# Fitting a nanobody to a sulfur carrier protein

How does a binder hold a surface that is greasy in one place and charged right next door? On the molybdopterin synthase sulfur carrier subunit from Planctomycetota, largely hydrophobic strands lie beside a loop bearing two aspartates, a glutamine and an arginine, and a proline-rich tail runs nearby. Covering such a site strips water from polar groups, which then need new partners.

Target sequence: MKVTVKYSAQARAATGLGSEEIELDEPITVHDLVIRLARQHGSAFRRLALDAGGCPHPSLLVAIGDDQVRPGDHRRLASGEVVTIIPPISGG

Starting nanobody: QVQLVESGGGLVQPGGRLRLSCAASGFTHKILLTQWYRQSPGTERELVAAIQNIEDETDYGDSVKGRFTISRDNAKTTVYLEMNSLKPEDTATYYCSALTVAGQYWGRGTQVTVSS

Predicted starting complex, target first:
Amino acid sequence: MKVTVKYSAQARAATGLGSEEIELDEPITVHDLVIRLARQHGSAFRRLALDAGGCPHPSLLVAIGDDQVRPGDHRRLASGEVVTIIPPISGG
Amino acid sequence: QVQLVESGGGLVQPGGRLRLSCAASGFTHKILLTQWYRQSPGTERELVAAIQNIEDETDYGDSVKGRFTISRDNAKTTVYLEMNSLKPEDTATYYCSALTVAGQYWGRGTQVTVSS
């Protein structure tokens, strides 16, 4: 199955990509996708996407299509979905 | 056709209050995050408050915590900033920003002046 990942703002700068297609052997969760992307990209992206413990950063904004989901969401991805990765919100 | 229109700015005395509104129209994507920023002449734009679409989670800049409250009226696609206990240091142009999967959008700003 294939999903499209779009990178916004600093995530686009950190990966050098506006988007990419990810081929999956089986449906995975949003949580697992974020971890996989962090492994595939360099340290600049990893710092945006993961917390110090190696889990998806709770401040990361993730959307499937037009709908926001938590970066640790258990929702399984479906073929043809578009996942948008948006950098963490700064602030107190 | 995408628009963010700020309103509610004005002149107020120290200790006063104002309510800013940010009305969104023309969006073809859901707004994921709405933020208020402010900027005084000669300074960088500063994040004031944010509200996420998911569970209406809010966040605030340290300088306004406890004095400002951000909220949303989903029926009217309007986000508010309630500003209490205003200080001269709060004087700035306040900008609304909305983030969608298609990008970030900005309003033209509304002036808040706190002066005795």

Numbering is sequential along each chain, with no antibody scheme applied. Every structure is computed, and each edit's effect is inferred from the modelled interface, never measured.

At the start, the binder's H29 and K30 in CDR1 engage target D66, and K30 forms a salt bridge with D67. Binder L32, Q52 and I54 meet target Q68, while E55 and E57 in CDR2 pair with R70. Binder L33, L99 and V101 rest on target L61, I86 and T84, respectively.

Each step modifies the best design so far and is compared with it. All edits are to the binder.

## Step 1: K30N+L99K

Does K30N+L99K help, hurt or do nothing?

Prediction: It helps.

In CDR1, N30 gives up the salt bridge to target D67 but adds hydrogen bonds to D66's side chain and backbone. In CDR3, K99 trades a greasy contact with target I86 for a hydrogen bond to the P87 backbone. Either new pairing could explain the gain, and both edits carry forward.

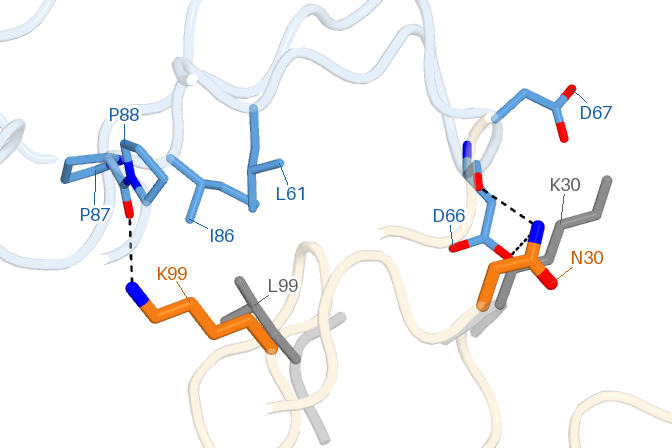
K30N+L99K near target D66, D67, I86 and P87, with old side chains gray, new ones orange and target residues blue. In every panel, a dashed line is a polar contact in that particular model; the text counts only contacts that most of the models share.

## Step 2: Q35V+Q52Y

Is Q35V+Q52Y worth synthesizing for tighter binding?

Prediction: No, it probably binds worse.

Position 35 in CDR1 only grazes target I89 with either side chain. Y52 keeps glutamine's contact with target L61 and reaches I89, but drops the hydrogen bond to Q68. The extra hydrophobic contact may not repay that loss.

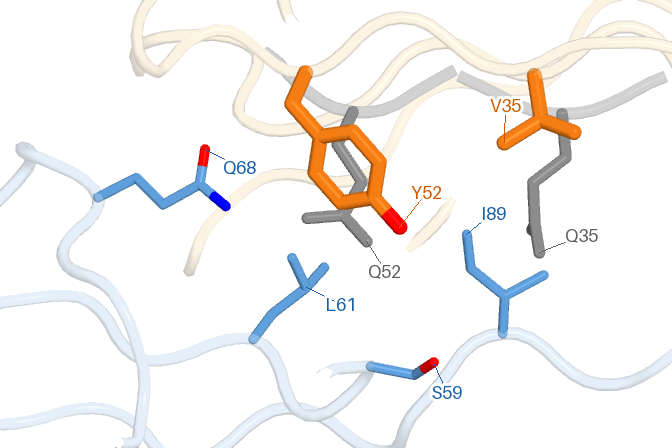
Q35V+Q52Y with target L61, Q68 and I89.

## Step 3: N53F+I54Q

Does N53F+I54Q weaken the interaction?

Prediction: Yes, greatly.

F53, like the asparagine before it, hardly reaches target Q68. Q54 keeps the backbone hydrogen bond and contact with Q68 but lets go of V69 and R70, suggesting that a polar amide covers this stretch less well than isoleucine.

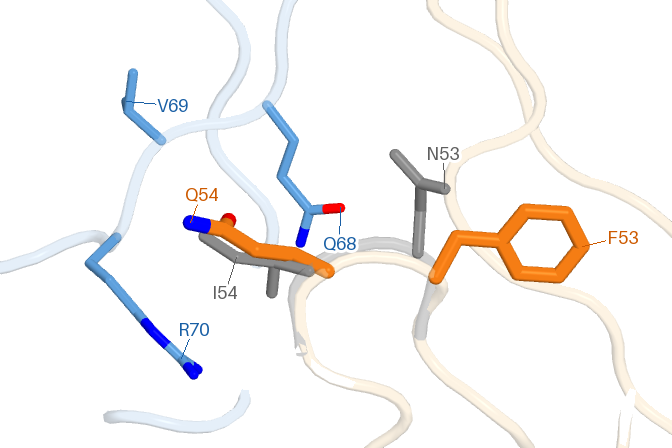
N53F+I54Q beside target Q68, V69 and R70.

## Step 4: N30K+V101Y

Should N30K+V101Y count as a gain-of-binding variant?

Prediction: No, it loses a great deal of binding.

The model cannot place this variant reliably, so its contacts are unknown. The edits remove N30's amide from target D66 and put a large ring where valine touches T84. The starting design accommodates K30, which casts some suspicion on the tyrosine.

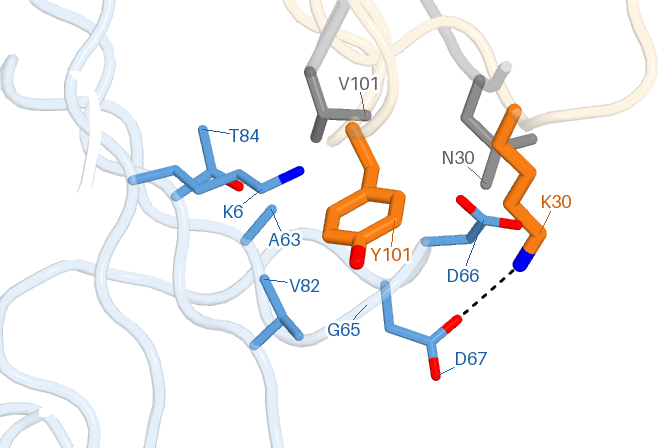
N30K+V101Y with target D66, D67 and T84.

## Step 5: N30V+I54G

Suppose someone swaps in N30V+I54G. Is that an upgrade?

Prediction: No, a steep downgrade.

No dependable binding arrangement emerges. Valine lacks the amide that bonds to target D66, and glycine has no side chain to lay across Q68, V69 and R70, so the binder may lose two holds on one loop.

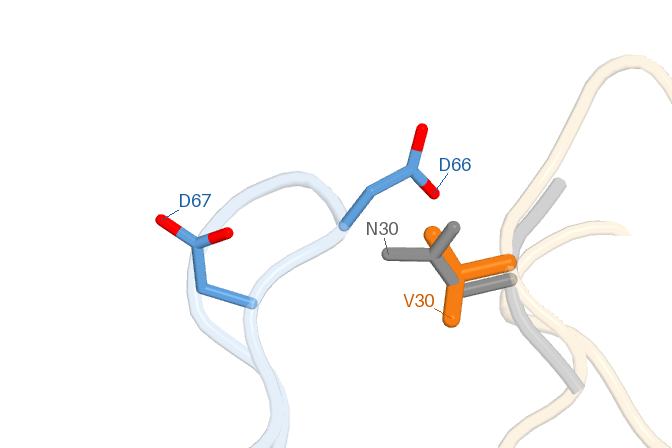
N30V beside target D66 and D67.

## Step 6: Q35R+I54L

How does Q35R+I54L rate: helpful, harmful or neutral?

Prediction: Very harmful.

R35 merely brushes target P88 and I89. L54 keeps Q68 and R70 but misses V69. Elsewhere, binder K99 gains target I86 while V101 leaves T84. These modest shifts do not explain so large a drop, though a bulky, unpaired arginine could be costly.

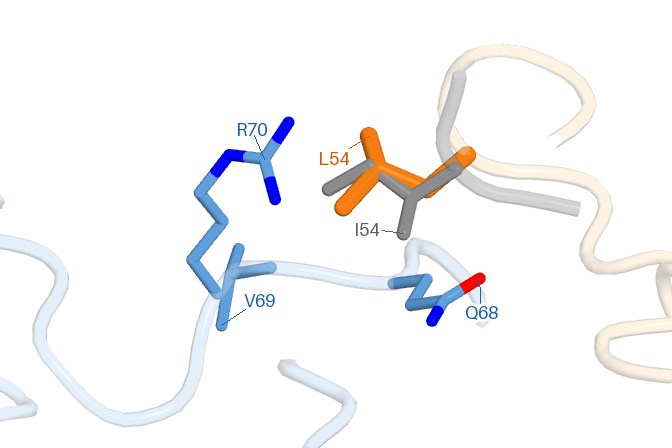
I54L against target Q68, V69 and R70.

## Step 7: N30R+L32R

For tighter binding, is N30R+L32R worth making?

Prediction: No, it probably binds far worse.

Arginines near target D66 and D67 sound attractive, yet the modelled complex is too uncertain to read. They replace an amide bonded to D66 and a leucine resting on Q68, and opposite charge may be no substitute for that fit.

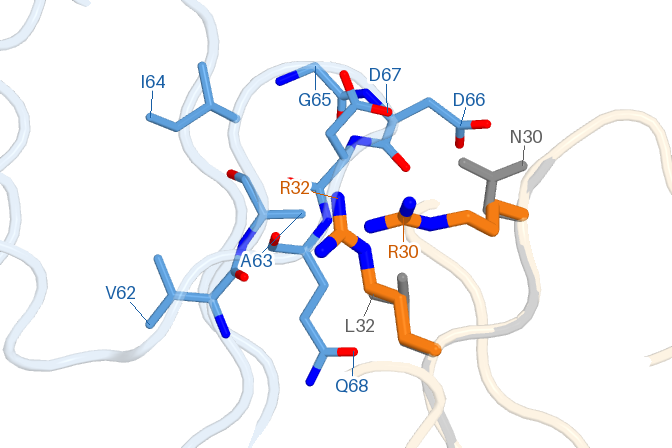
N30R+L32R laid onto the earlier design's pose, near target D66, D67 and Q68.

## Step 8: N30D+E55D+K99R

Does N30D+E55D+K99R loosen the binder's grip?

Prediction: Yes, severely.

The model settles on no trustworthy placement. D30 would bring negative charge to the target's aspartates, D55 shortens the acid paired with R70, and R99 enlarges the group bonded to the P87 backbone. Repulsion is plausible, but the three effects cannot be separated.

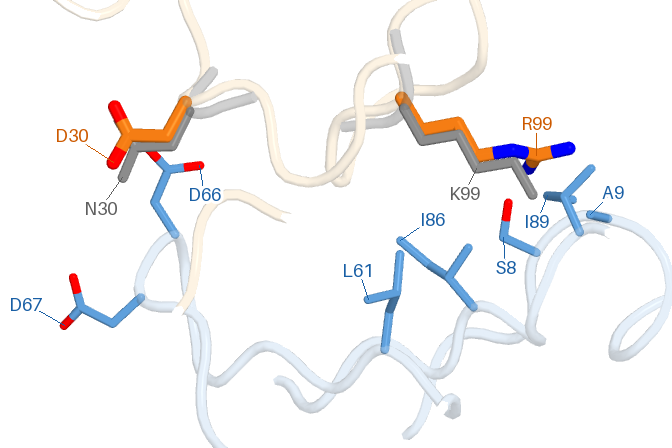
N30D and K99R with target L61, D66, D67 and I86.

## Step 9: Q52W+I54L+E55D

Is Q52W+I54L+E55D a gain-of-binding variant?

Prediction: No, binding falls sharply.

L54 preserves isoleucine's contacts, and D55 still pairs with target R70. The visible change is W52, which abandons L61 and the Q68 hydrogen bond to lean on S59 and R70. As with tyrosine, a ring here appears to cost a useful polar link.

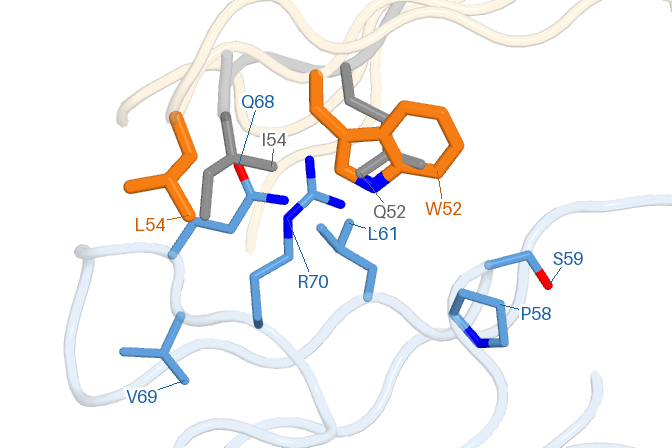
Q52W and I54L among target S59, L61, Q68 and R70.

## Step 10: Q52N+I54L+E57D

Would swapping in Q52N+I54L+E57D be an upgrade?

Prediction: Yes, an upgrade.

The shorter N52 leaves target L61 but keeps the Q68 hydrogen bond. L54 covers Q68, V69 and R70 without its backbone bond, and D57 loses the R70 salt bridge.

The gains lie elsewhere: binder L32 forms a backbone hydrogen bond with target Q68, L33 reaches P88, and framework Y37 meets S90. The binder may be settling closer to the target's tail. All three edits carry forward.

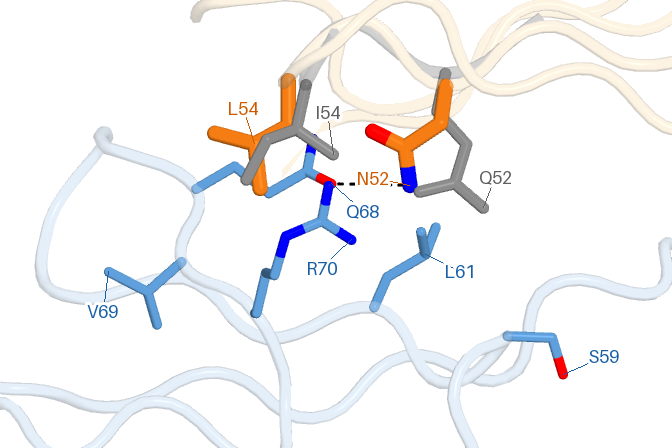
Q52N and I54L with target L61, Q68, V69 and R70.

## Step 11: L33F+E55Q

Is L33F+E55Q helpful, harmful or neutral?

Prediction: Harmful, by a wide margin.

The binder's position becomes uncertain. Phenylalanine may crowd the spot that leucine fills against target L61 and P88, while glutamine removes the charge that pairs with R70.

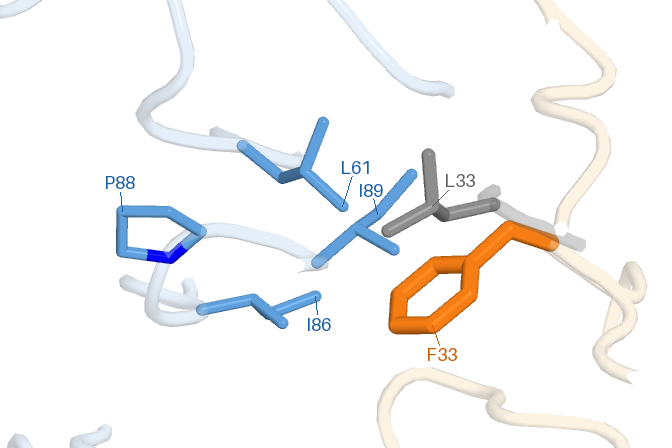
L33F near target L61, I86, P88 and I89.

## Step 12: L32I+L33T

Does L32I+L33T merit synthesis as a tighter binder?

Prediction: No, it probably binds much worse.

I32 adds target L61 but loses the backbone bond to Q68, and the smaller T33 keeps L61 but loses P88. Binder Q35 and Y37 also lose hydrogen bonds to the backbone of target P88 and S90. New contacts from binder H29 to D66 and A50 to I89 apparently cannot compensate.

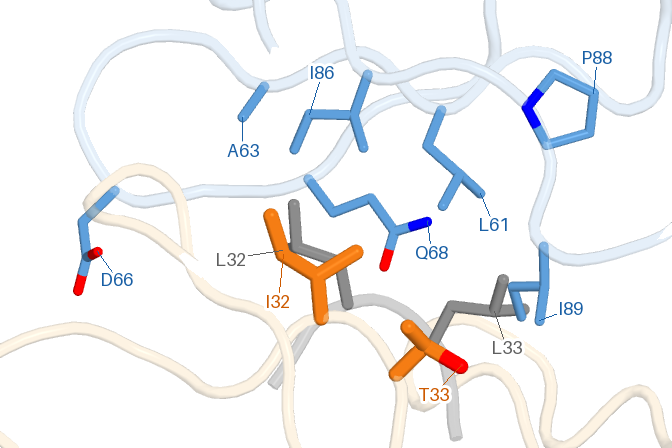
L32I+L33T with target L61, Q68 and P88.

## Step 13: N30A+L32H

Does N30A+L32H weaken the interaction?

Prediction: Yes, substantially.

The model offers no reliable contacts to inspect. Alanine cannot reproduce N30's side-chain bonding to target D66, and histidine puts a polar ring where leucine lies against Q68. Either could unseat CDR1.

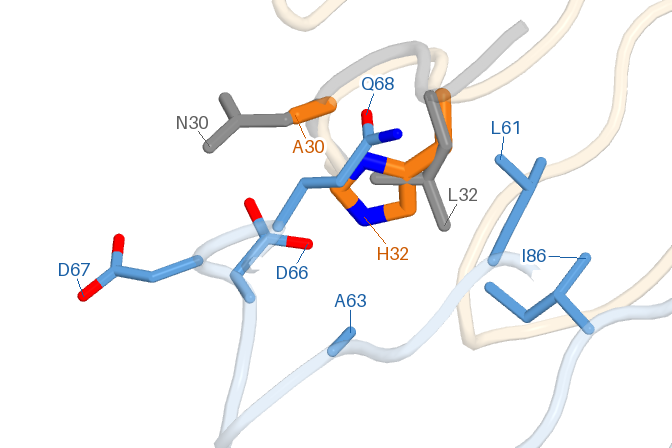
N30A+L32H near target D66, D67 and Q68.

## Step 14: L32V+N52I

Should L32V+N52I be considered a gain-of-binding variant?

Prediction: No, it loses binding heavily.

Both positions lose their hydrogen bonds to target Q68, although V32 still touches it and binder L54 regains its backbone bond. I52 turns to target L61 and I89, and binder L33 and A50 also meet I89. Meanwhile, H29 releases target D66, and L33 and Q35 release P88. Added greasy contact again seems a poor trade for polar links.

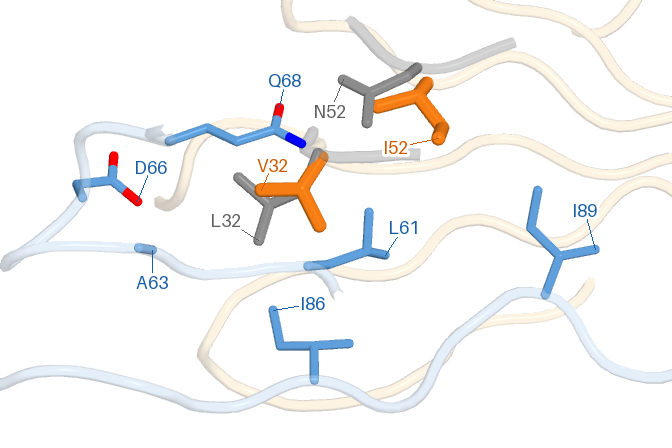
L32V+N52I with target L61, Q68 and I89.

## Step 15: A50M+E55D

Suppose someone introduces A50M+E55D. Does binding improve?

Prediction: Yes, it improves.

In CDR2, methionine reaches target I89, where alanine has no lasting contact. D55 now only skims R70, giving up the salt bridge. Binder N30 gains a hydrogen bond to target D67, while Y37 and W106 stop pressing on S90 and K99 loses a bond to the I89 backbone. Covering I89 with the Q68 bonds intact may be the benefit. Both edits carry forward.

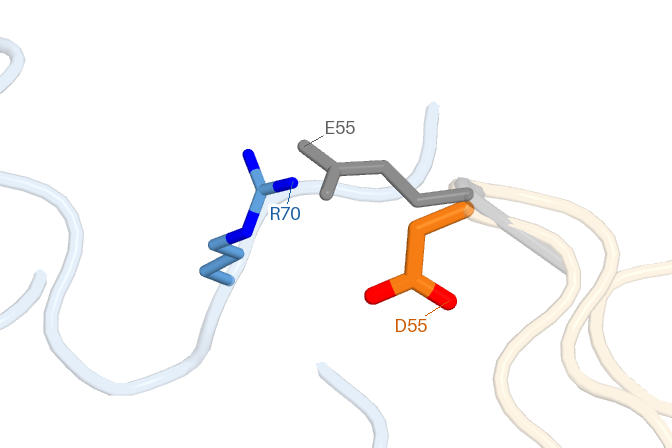
E55D beside target R70.

## Step 16: N30D+K99R

Does N30D+K99R help, hurt or leave binding unchanged?

Prediction: It hurts badly.

D30 keeps its backbone bond to target D66 but loses the other hydrogen bonds and sits close to the like charges of D66 and D67. R99 touches target I86, giving up lysine's contact with L61 and its bonds to the P87 and P88 backbone. Binder Q104 also loses its bond to S90. Both edits plausibly contribute.

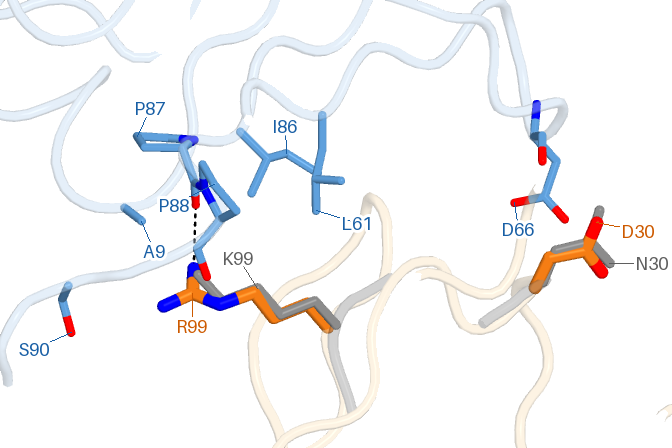
N30D+K99R with target L61, D66, I86, P87 and P88.

## What this target wants

The best design overall comes from step 15 and carries K30N+A50M+Q52N+I54L+E55D+E57D+L99K. It is predicted to bind far better than the start, with a confidently modelled interface.

Final sequence: QVQLVESGGGLVQPGGRLRLSCAASGFTHNILLTQWYRQSPGTERELVAMINNLDDDTDYGDSVKGRFTISRDNAKTTVYLEMNSLKPEDTATYYCSAKTVAGQYWGRGTQVTVSS

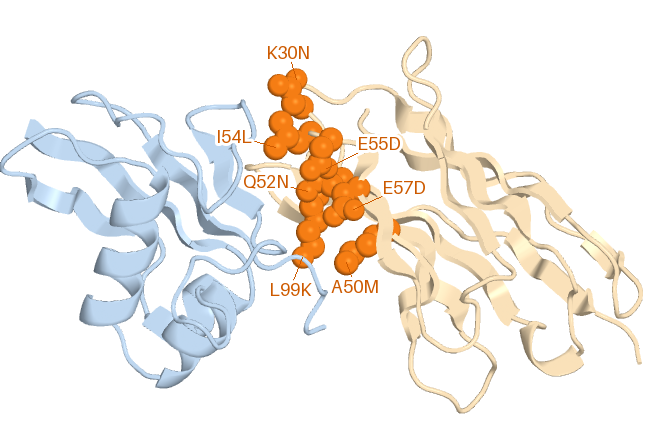
The final complex, with the target pale blue, the binder pale orange and side chains that differ from the start as orange spheres.

No edit is tested alone, so these preferences are inferences. At the target's charged loop, the predictions favor neutral hydrogen-bonding side chains: binder N30 for D66 and D67, supported by H29, and an amide at 52 for Q68. Leucine at 32 and leucine or isoleucine at 54 supply hydrophobic cover along that loop.

Across the strands and tail, they favor aliphatic side chains, with binder L33 on target L61 and P88, V101 on T84, and flexible M50 on I89. The tail's backbone takes hydrogen bonds from binder K99, Q35 and Y37, while Q104 bonds to S90.

The predictions disfavor variants with an acid at 30, rings or isoleucine at 52, replacements for the leucines at 32 and 33, or arginine at 35 or 99. Salt bridges appear dispensable: the final design retains none of the original ones, relying on hydrogen bonds with hydrophobic contact around them.